User: The target is a Streptococcus aminotransferase class V-fold PLP-dependent enzyme.

Target sequence: KRKHLITTAIEHHAVLHTMQYLEDRFGFEVTHIQPVNQVITAQQIQDALRPDTILVSVMFANNETGQLLPIKEIGKLLADHQAVFHVDAVQAIGK

Starting minibinder: NNADRRRNRRAAQLIIRILNRFIRAFEEAARAGGSEEEEEEALERVEEQVADIDAEIEAILDQ

Predicted starting complex, target first:
């Protein structure tokens, strides 16, 4: 039985590599949330959620755009959902 | 049901372990001044290193 994962299209290469690996190895269905006008909103995450979603993985900040992702808002909407919320903070740490 | 939710949570936690291994390996190669090729090689090595985690995920998904 296939499970669903949500990430964004703007994640660090290592995260995107991992999502492809998981799809190829296990057959997970992965939704990559696309920015609209260079913004990703909690509403986009909410609209993509499914009963079989088990993981939402998003970066804390995009180094190329300087944008912070709405992690507090995403965390609130996931409080009532089974999915585990993972935040990649690597880009927020100085390079 | 609750058993399904616990299995899904466990599978997700194992996926996070795999994610963190890839992120860590990529970060280390990049910080050492690695070329794009060296960064990709680091990711490929992680694929070999996570086989036990992969097996655990498969066992959960087969339940």
């Amino acid at each position: 039985k296939r499970k669903h994962l949500i990430t964004t299209a703007i994640e660090h290469h290592a995260v995107l590599h991992t999502m492809q690996y998981l799809e190829d190895r296990f057959g997970f269905e992965v939704t990559h949330i696309q920015p609209v006008n260079q913004v990703i909103t909690a509403q986009q995450i909410q609209d993509a959620l499914r009963p079989d979603t088990i993981l939402v993985s998003v970066m804390f900040a995009n180094n190329e755009t300087g944008q912070l992702l709405p992690i507090k808002e995403i965390g609130k909407l996931l409080a009532d959902h089974q999915a585990v919320f993972h935040v990649d903070a690597v880009q927020a740490i100085g390079k | 049901n609750n058993a399904d939710r616990r299995r899904n949570r466990r599978a997700a936690q194992l996926i996070i372990r795999i994610l963190n291994r890839f992120i860590r390996a990529f970060e280390e190669a990049a910080r050492a001044g690695g070329s794009e090729e060296e960064e990709e090689e680091a990711l490929e090595r992680v694929e070999e290193q996570v086989a036990d985690i992969d097996a655990e995920i498969e066992a959960i998904l087969d339940q």

Expert: Every structure and outcome here is a model's prediction, and none comes from an experiment.

User: Is A12I with L19Q in the binder harmful or helpful?

Expert: Harmful, by prediction. In helix 1, I12 adds target L55 to its neighbours I54 and V84, but Q19 loses target M19, and binder I15 and I16 leave target L55. A polar amide may suit this greasy patch poorly, though either substitution could be responsible. The starting sequence remains the working design, the baseline for each mutant until one improves on it.

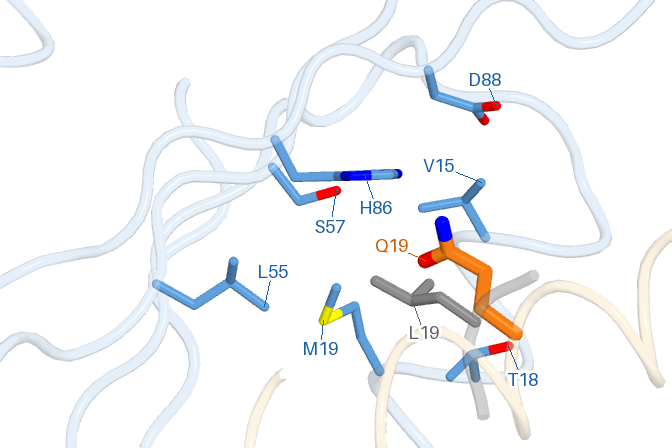
L19Q near target V15, T18 and M19, with the old side chain gray, the new one orange and target residues blue. These views use one predicted model apiece and draw its polar contacts as dashes; the text goes by what most predictions agree on, which may be fewer bonds.

User: How's binding affected by R9M with D54V?

Expert: Negatively, the model predicts. M9 settles against target V84, which arginine only grazed. On helix 2, V54 stays beside target Y21, R25 and F26 but gives up the hydrogen bond to Y21 and salt bridge with R25. Losing that carboxylate is a plausible cost.

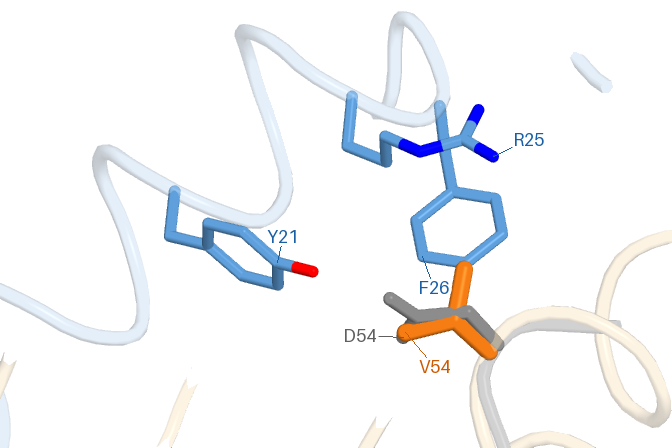
D54V beside target Y21, R25 and F26.

User: Does I18Y with E47L reduce the binder's affinity for the target?

Expert: Yes, it reduces the predicted affinity. The larger Y18 on helix 1 reaches target T18 and Y21, while binder F22 loses target H17 and Y21, perhaps through crowding. On helix 2, L47 cannot keep glutamate's hydrogen bond to target H17 and makes no lasting contact.

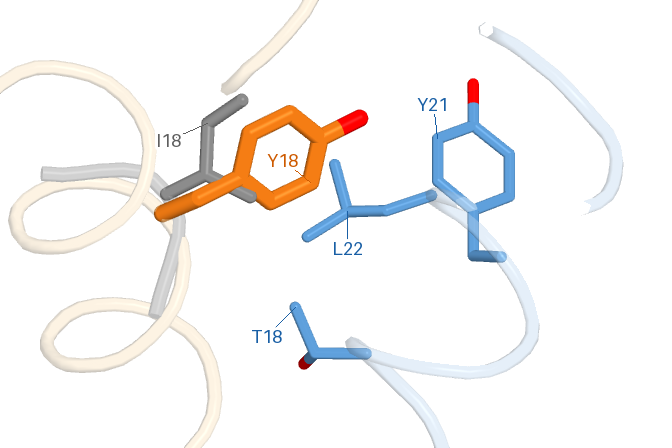
I18Y with target T18, Y21 and L22.

User: Is D54F with E58Q harmful or helpful?

Expert: Harmful, according to the model. F54 lies against target Y21, L22 and F26, but the hydrogen bond to Y21 goes, and neither helix 2 position can now form a salt bridge with target R25. Added hydrophobic contact seems a poor trade for those polar interactions.

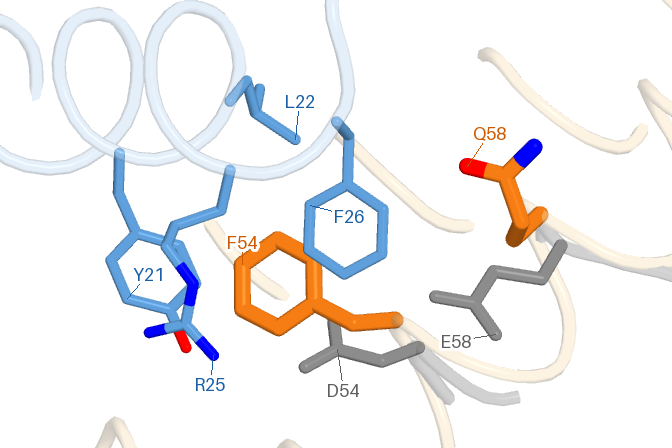
D54F and E58Q facing target Y21, L22, R25 and F26.

User: How's binding affected by R5N with D54E?

Expert: Negatively, in the prediction. N5, like arginine, only brushes target Q82, and E54 preserves the bonds to target Y21 and R25. Some packing is lost, including that of position 54 against Y21. The longer acid may fit less neatly, but the contacts give no clear explanation.

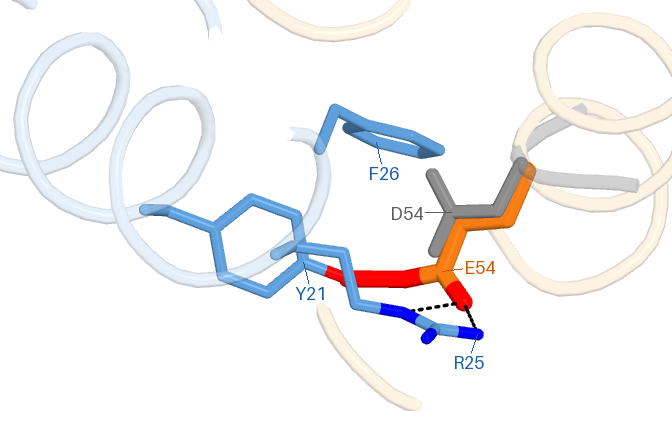
D54E alongside target Y21, R25 and F26.

User: Does N8A with I16L reduce affinity?

Expert: No, computed affinity stays about the same, so neither is kept. Early in helix 1, A8 still touches target I54 but drops the hydrogen bonds to target K3 and Q82, suggesting that they contribute little. L16 covers target L55 and H86 much as its isomer did.

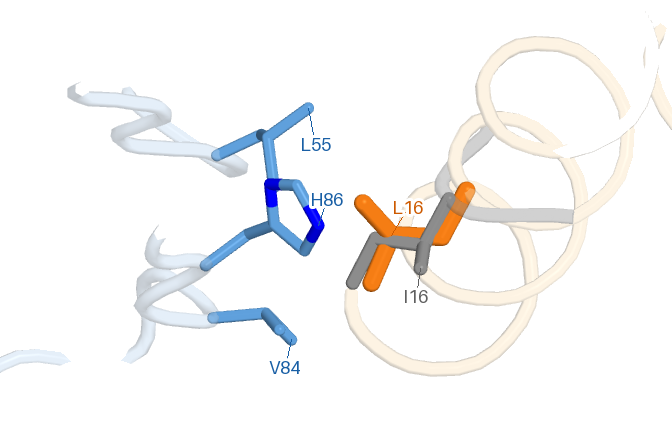
I16L near target L55, V84 and H86.

User: Is F22Y with E58Q harmful or helpful?

Expert: Neither, going by the prediction, and the working design stands. Y22 on helix 1 keeps target H17 and T18 but loses Y21. Q58 replaces the salt bridge to target R25 with a hydrogen bond. Binder E47 and D54 also lose polar contacts, perhaps offset by new packing from binder I15 and I57.

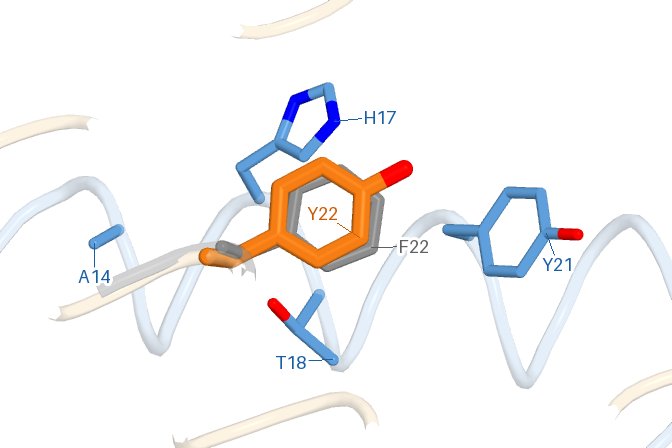
F22Y among target A14, H17, T18 and Y21.

User: How's binding affected by F22H with D62N?

Expert: Positively, the model predicts, and this mutant becomes the working design. Where phenylalanine spread across target H17, T18 and Y21, H22 concentrates on T18 and hydrogen bonds to it, which a phenyl ring cannot do. That bond is a likely contributor. Position 62 has no stable target contact either way, though its effect isn't separated out.

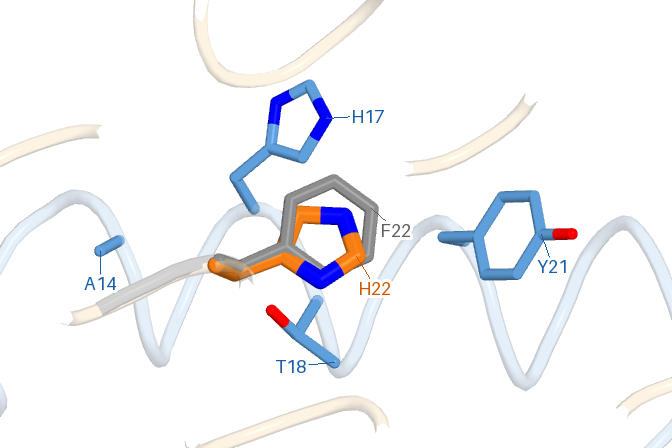
F22H among target A14, H17, T18 and Y21.

User: Does L19F with G34E reduce affinity?

Expert: Yes, predicted affinity falls sharply. F19 leaves target V15 for L22 and L55, while binder N20 loses its hydrogen bond to target H86 and binder I23 loses target D88. The bulky ring may disturb how helix 1 sits. Position 34, in the loop, stays off the interface, although replacing glycine could strain the turn.

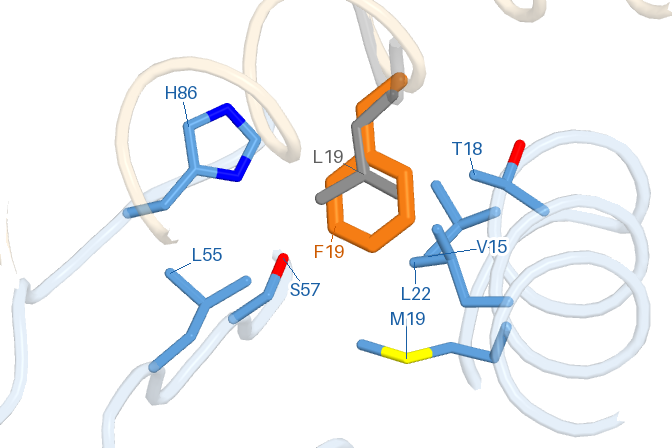
L19F amid target V15, T18, M19, L22, L55 and H86.

User: Is A11I with E27N harmful or helpful?

Expert: Helpful, by prediction, so both helix 1 substitutions join the working design. I11 rests against target I54, which alanine hardly reached, plausibly extending the hydrophobic interface. N27 removes a charge but still only skims target V90 and Q91. Elsewhere, binder L19 gains target H86 and binder L61 gains target K3.

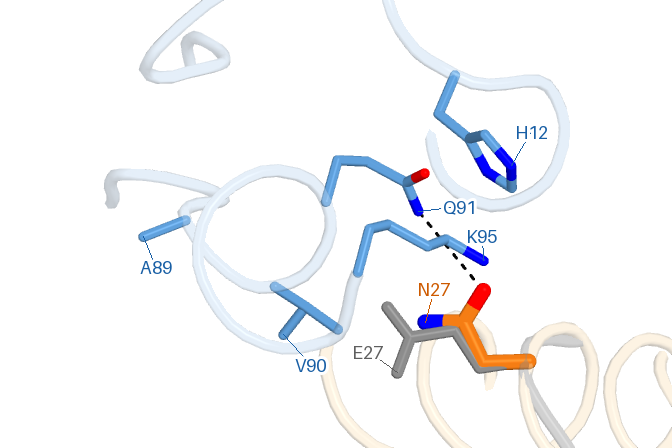
E27N near target H12, V90 and Q91.

User: How's binding affected by L19M with I23Y?

Expert: It isn't, really, in the model, so neither carries forward. Flexible M19 retains leucine's neighbours except target M19. Y23 adds target H12 and A14 and a hydrogen bond to target D88. Binder N8 meanwhile trades its existing hydrogen bonds for one to the backbone of target Q82. The new contacts bring no evident net gain.

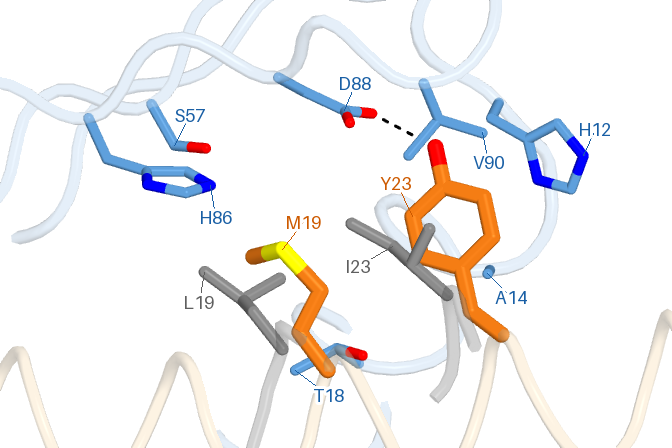
I23Y and L19M with target H12, A14, T18, H86 and D88.

User: Does N8V with D54F reduce affinity?

Expert: Yes, the computed drop is large. V8 keeps target I54 but cannot hydrogen bond to K3 or Q82, and F54 again exchanges the bond to target Y21 for contact with L22. Binder E40 also loses its bond to target H13. Since N8A was tolerated in its pair, I suspect D54F or the combined polar losses.

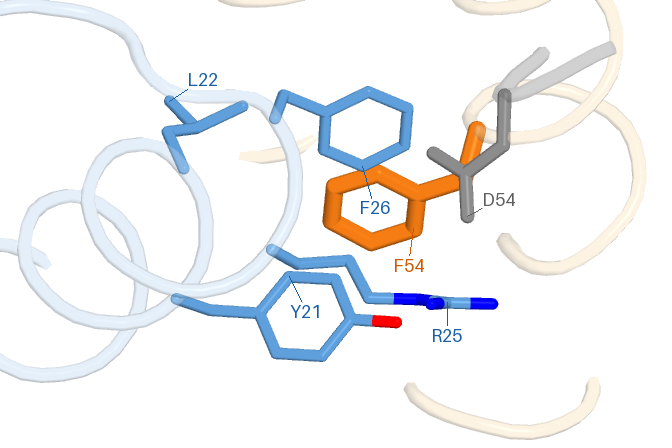
D54F against target Y21, L22, R25 and F26.

User: Is F26S with E47Y harmful or helpful?

Expert: Harmful, the prediction says. Late in helix 1, binder F26 covered target H12, H13 and A14, whereas little S26 offers just a hydrogen bond to H13. Y47 retains target Y21 but loses the bond to H17. Either loss could loosen the hold on this histidine-rich stretch.

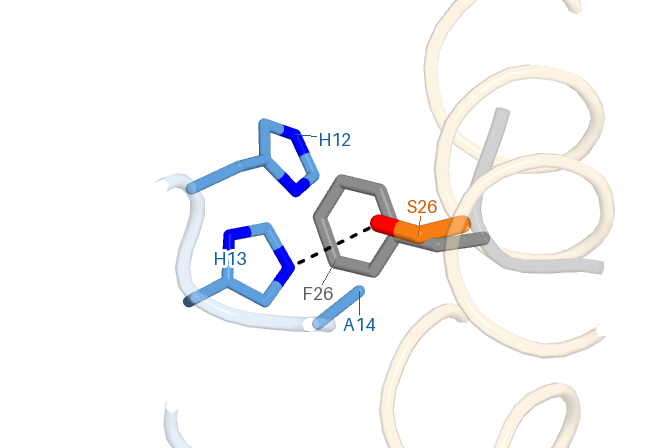
F26S beside target H12, H13 and A14.

User: How's binding affected by V50I with E58D?

Expert: Positively, as modelled, and both helix 2 substitutions enter the working design. Isoleucine's extra carbon lets I50 meet target Y21, which valine scarcely touched. The shorter D58 sheds packing against target R25 and F26 yet keeps the R25 salt bridge. Binder E40 adds a hydrogen bond to target H17. Better filling with the charge preserved may explain the gain.

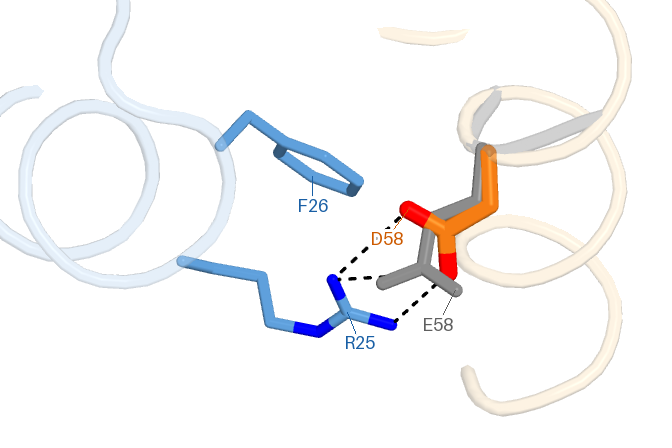
E58D next to target R25 and F26.

User: Does R9Y with F26L reduce affinity?

Expert: No, expected affinity is about the same, and neither is adopted. Y9 makes firmer contact with target V84, while L26 keeps target H13 and A14 and also reaches H12. A sizeable nonpolar side chain seems sufficient at binder position 26, even without a ring.

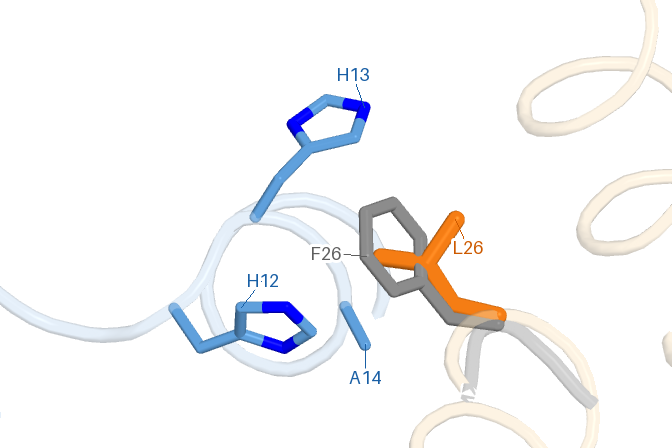
F26L beside target H12, H13 and A14.

User: Is I11W with N27Y harmful or helpful?

Expert: Very harmful, by prediction. W11 spreads from target I54 onto K3 and F28, and Y27 leans on target V90. However, binder N8 loses its bond to K3, and binder L61 loses both K3 and F28. Tryptophan may be displacing its neighbours, though tyrosine could share the blame.

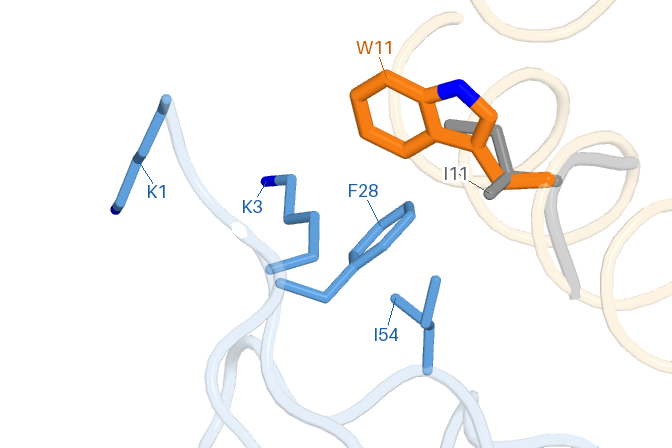
I11W near target K3, F28 and I54.

User: How's binding affected by R5Y with I15M?

Expert: Hardly at all, in the model, so the working design stays. Y5 touches target Q82, as R5 now does. M15 keeps target L5, L22, F28 and L55 and adds I54, suggesting that this hydrophobic cluster accepts another nonpolar chain of similar size.

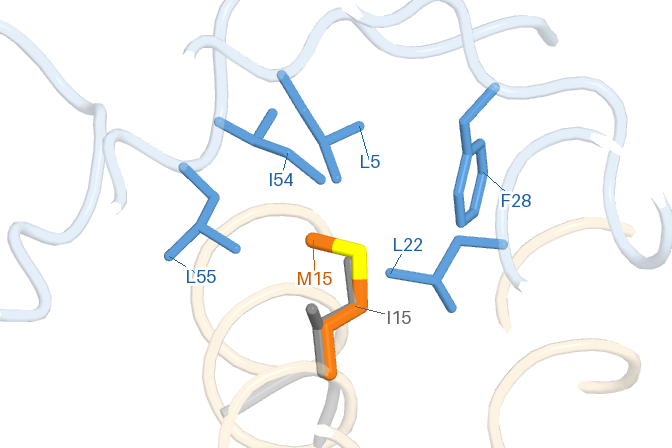
I15M amid target L5, L22, F28, I54 and L55.

User: Does E40D with E47I reduce affinity?

Expert: Yes, it lowers predicted affinity. On helix 2, the shorter D40 bonds to target H13 but no longer to H17. I47 keeps target Y21 but cannot hydrogen bond to H17 either. Depriving that histidine of its acidic partners probably accounts for the decline.

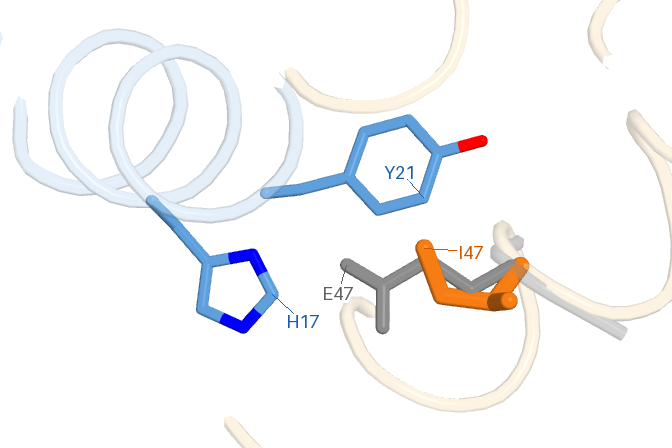
E47I facing target H17 and Y21.

User: Which design comes out best overall?

Expert: The one carrying A11I, F22H, E27N, V50I, E58D and D62N. It is predicted to bind far better than the start, with a confidently modelled interface.

Final sequence: NNADRRRNRRIAQLIIRILNRHIRAFNEAARAGGSEEEEEEALERVEEQIADIDAEIDAILNQ

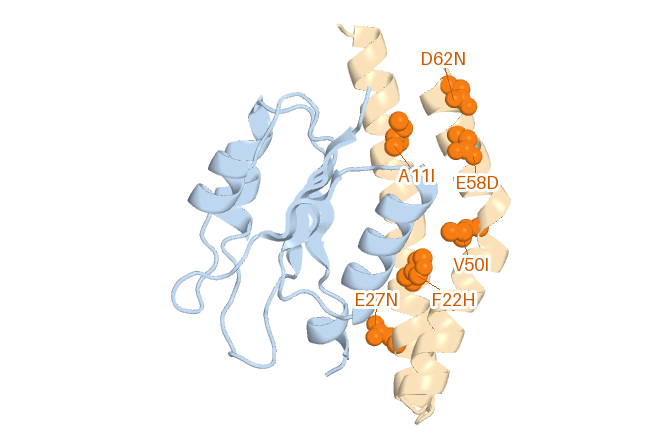
The whole final complex, with the target pale blue, the binder pale orange and side chains that differ from the start as orange spheres.

User: What does this target want from a binder?

Expert: The predictions favor medium-sized hydrophobic side chains along helix 1: I11 on target I54, I15 and I16 around target L55, and L19 and I23 around target V15. Binder position 26 suits phenylalanine or leucine against target H13 and A14. Between these, N20 and H22 supply hydrogen bonds to target H86 and T18, respectively.

On helix 2, they favor acids facing the target's polar groups: E40 at H13 and H17, E47 at H17, D54 at Y21, and D58 at R25. Nonpolar binder residues support them, with L43 on target H17, I50 on target Y21, and I57 and L61 on target F26.

The predictions argue against large aromatics at binder positions 11, 18 and 19, glutamine at 19, serine at 26, and replacing E47 or D54. Because the substitutions come in pairs, each of these preferences is an inference. Overall, they favor modest added bulk that leaves neighbouring packing and polar bonds intact.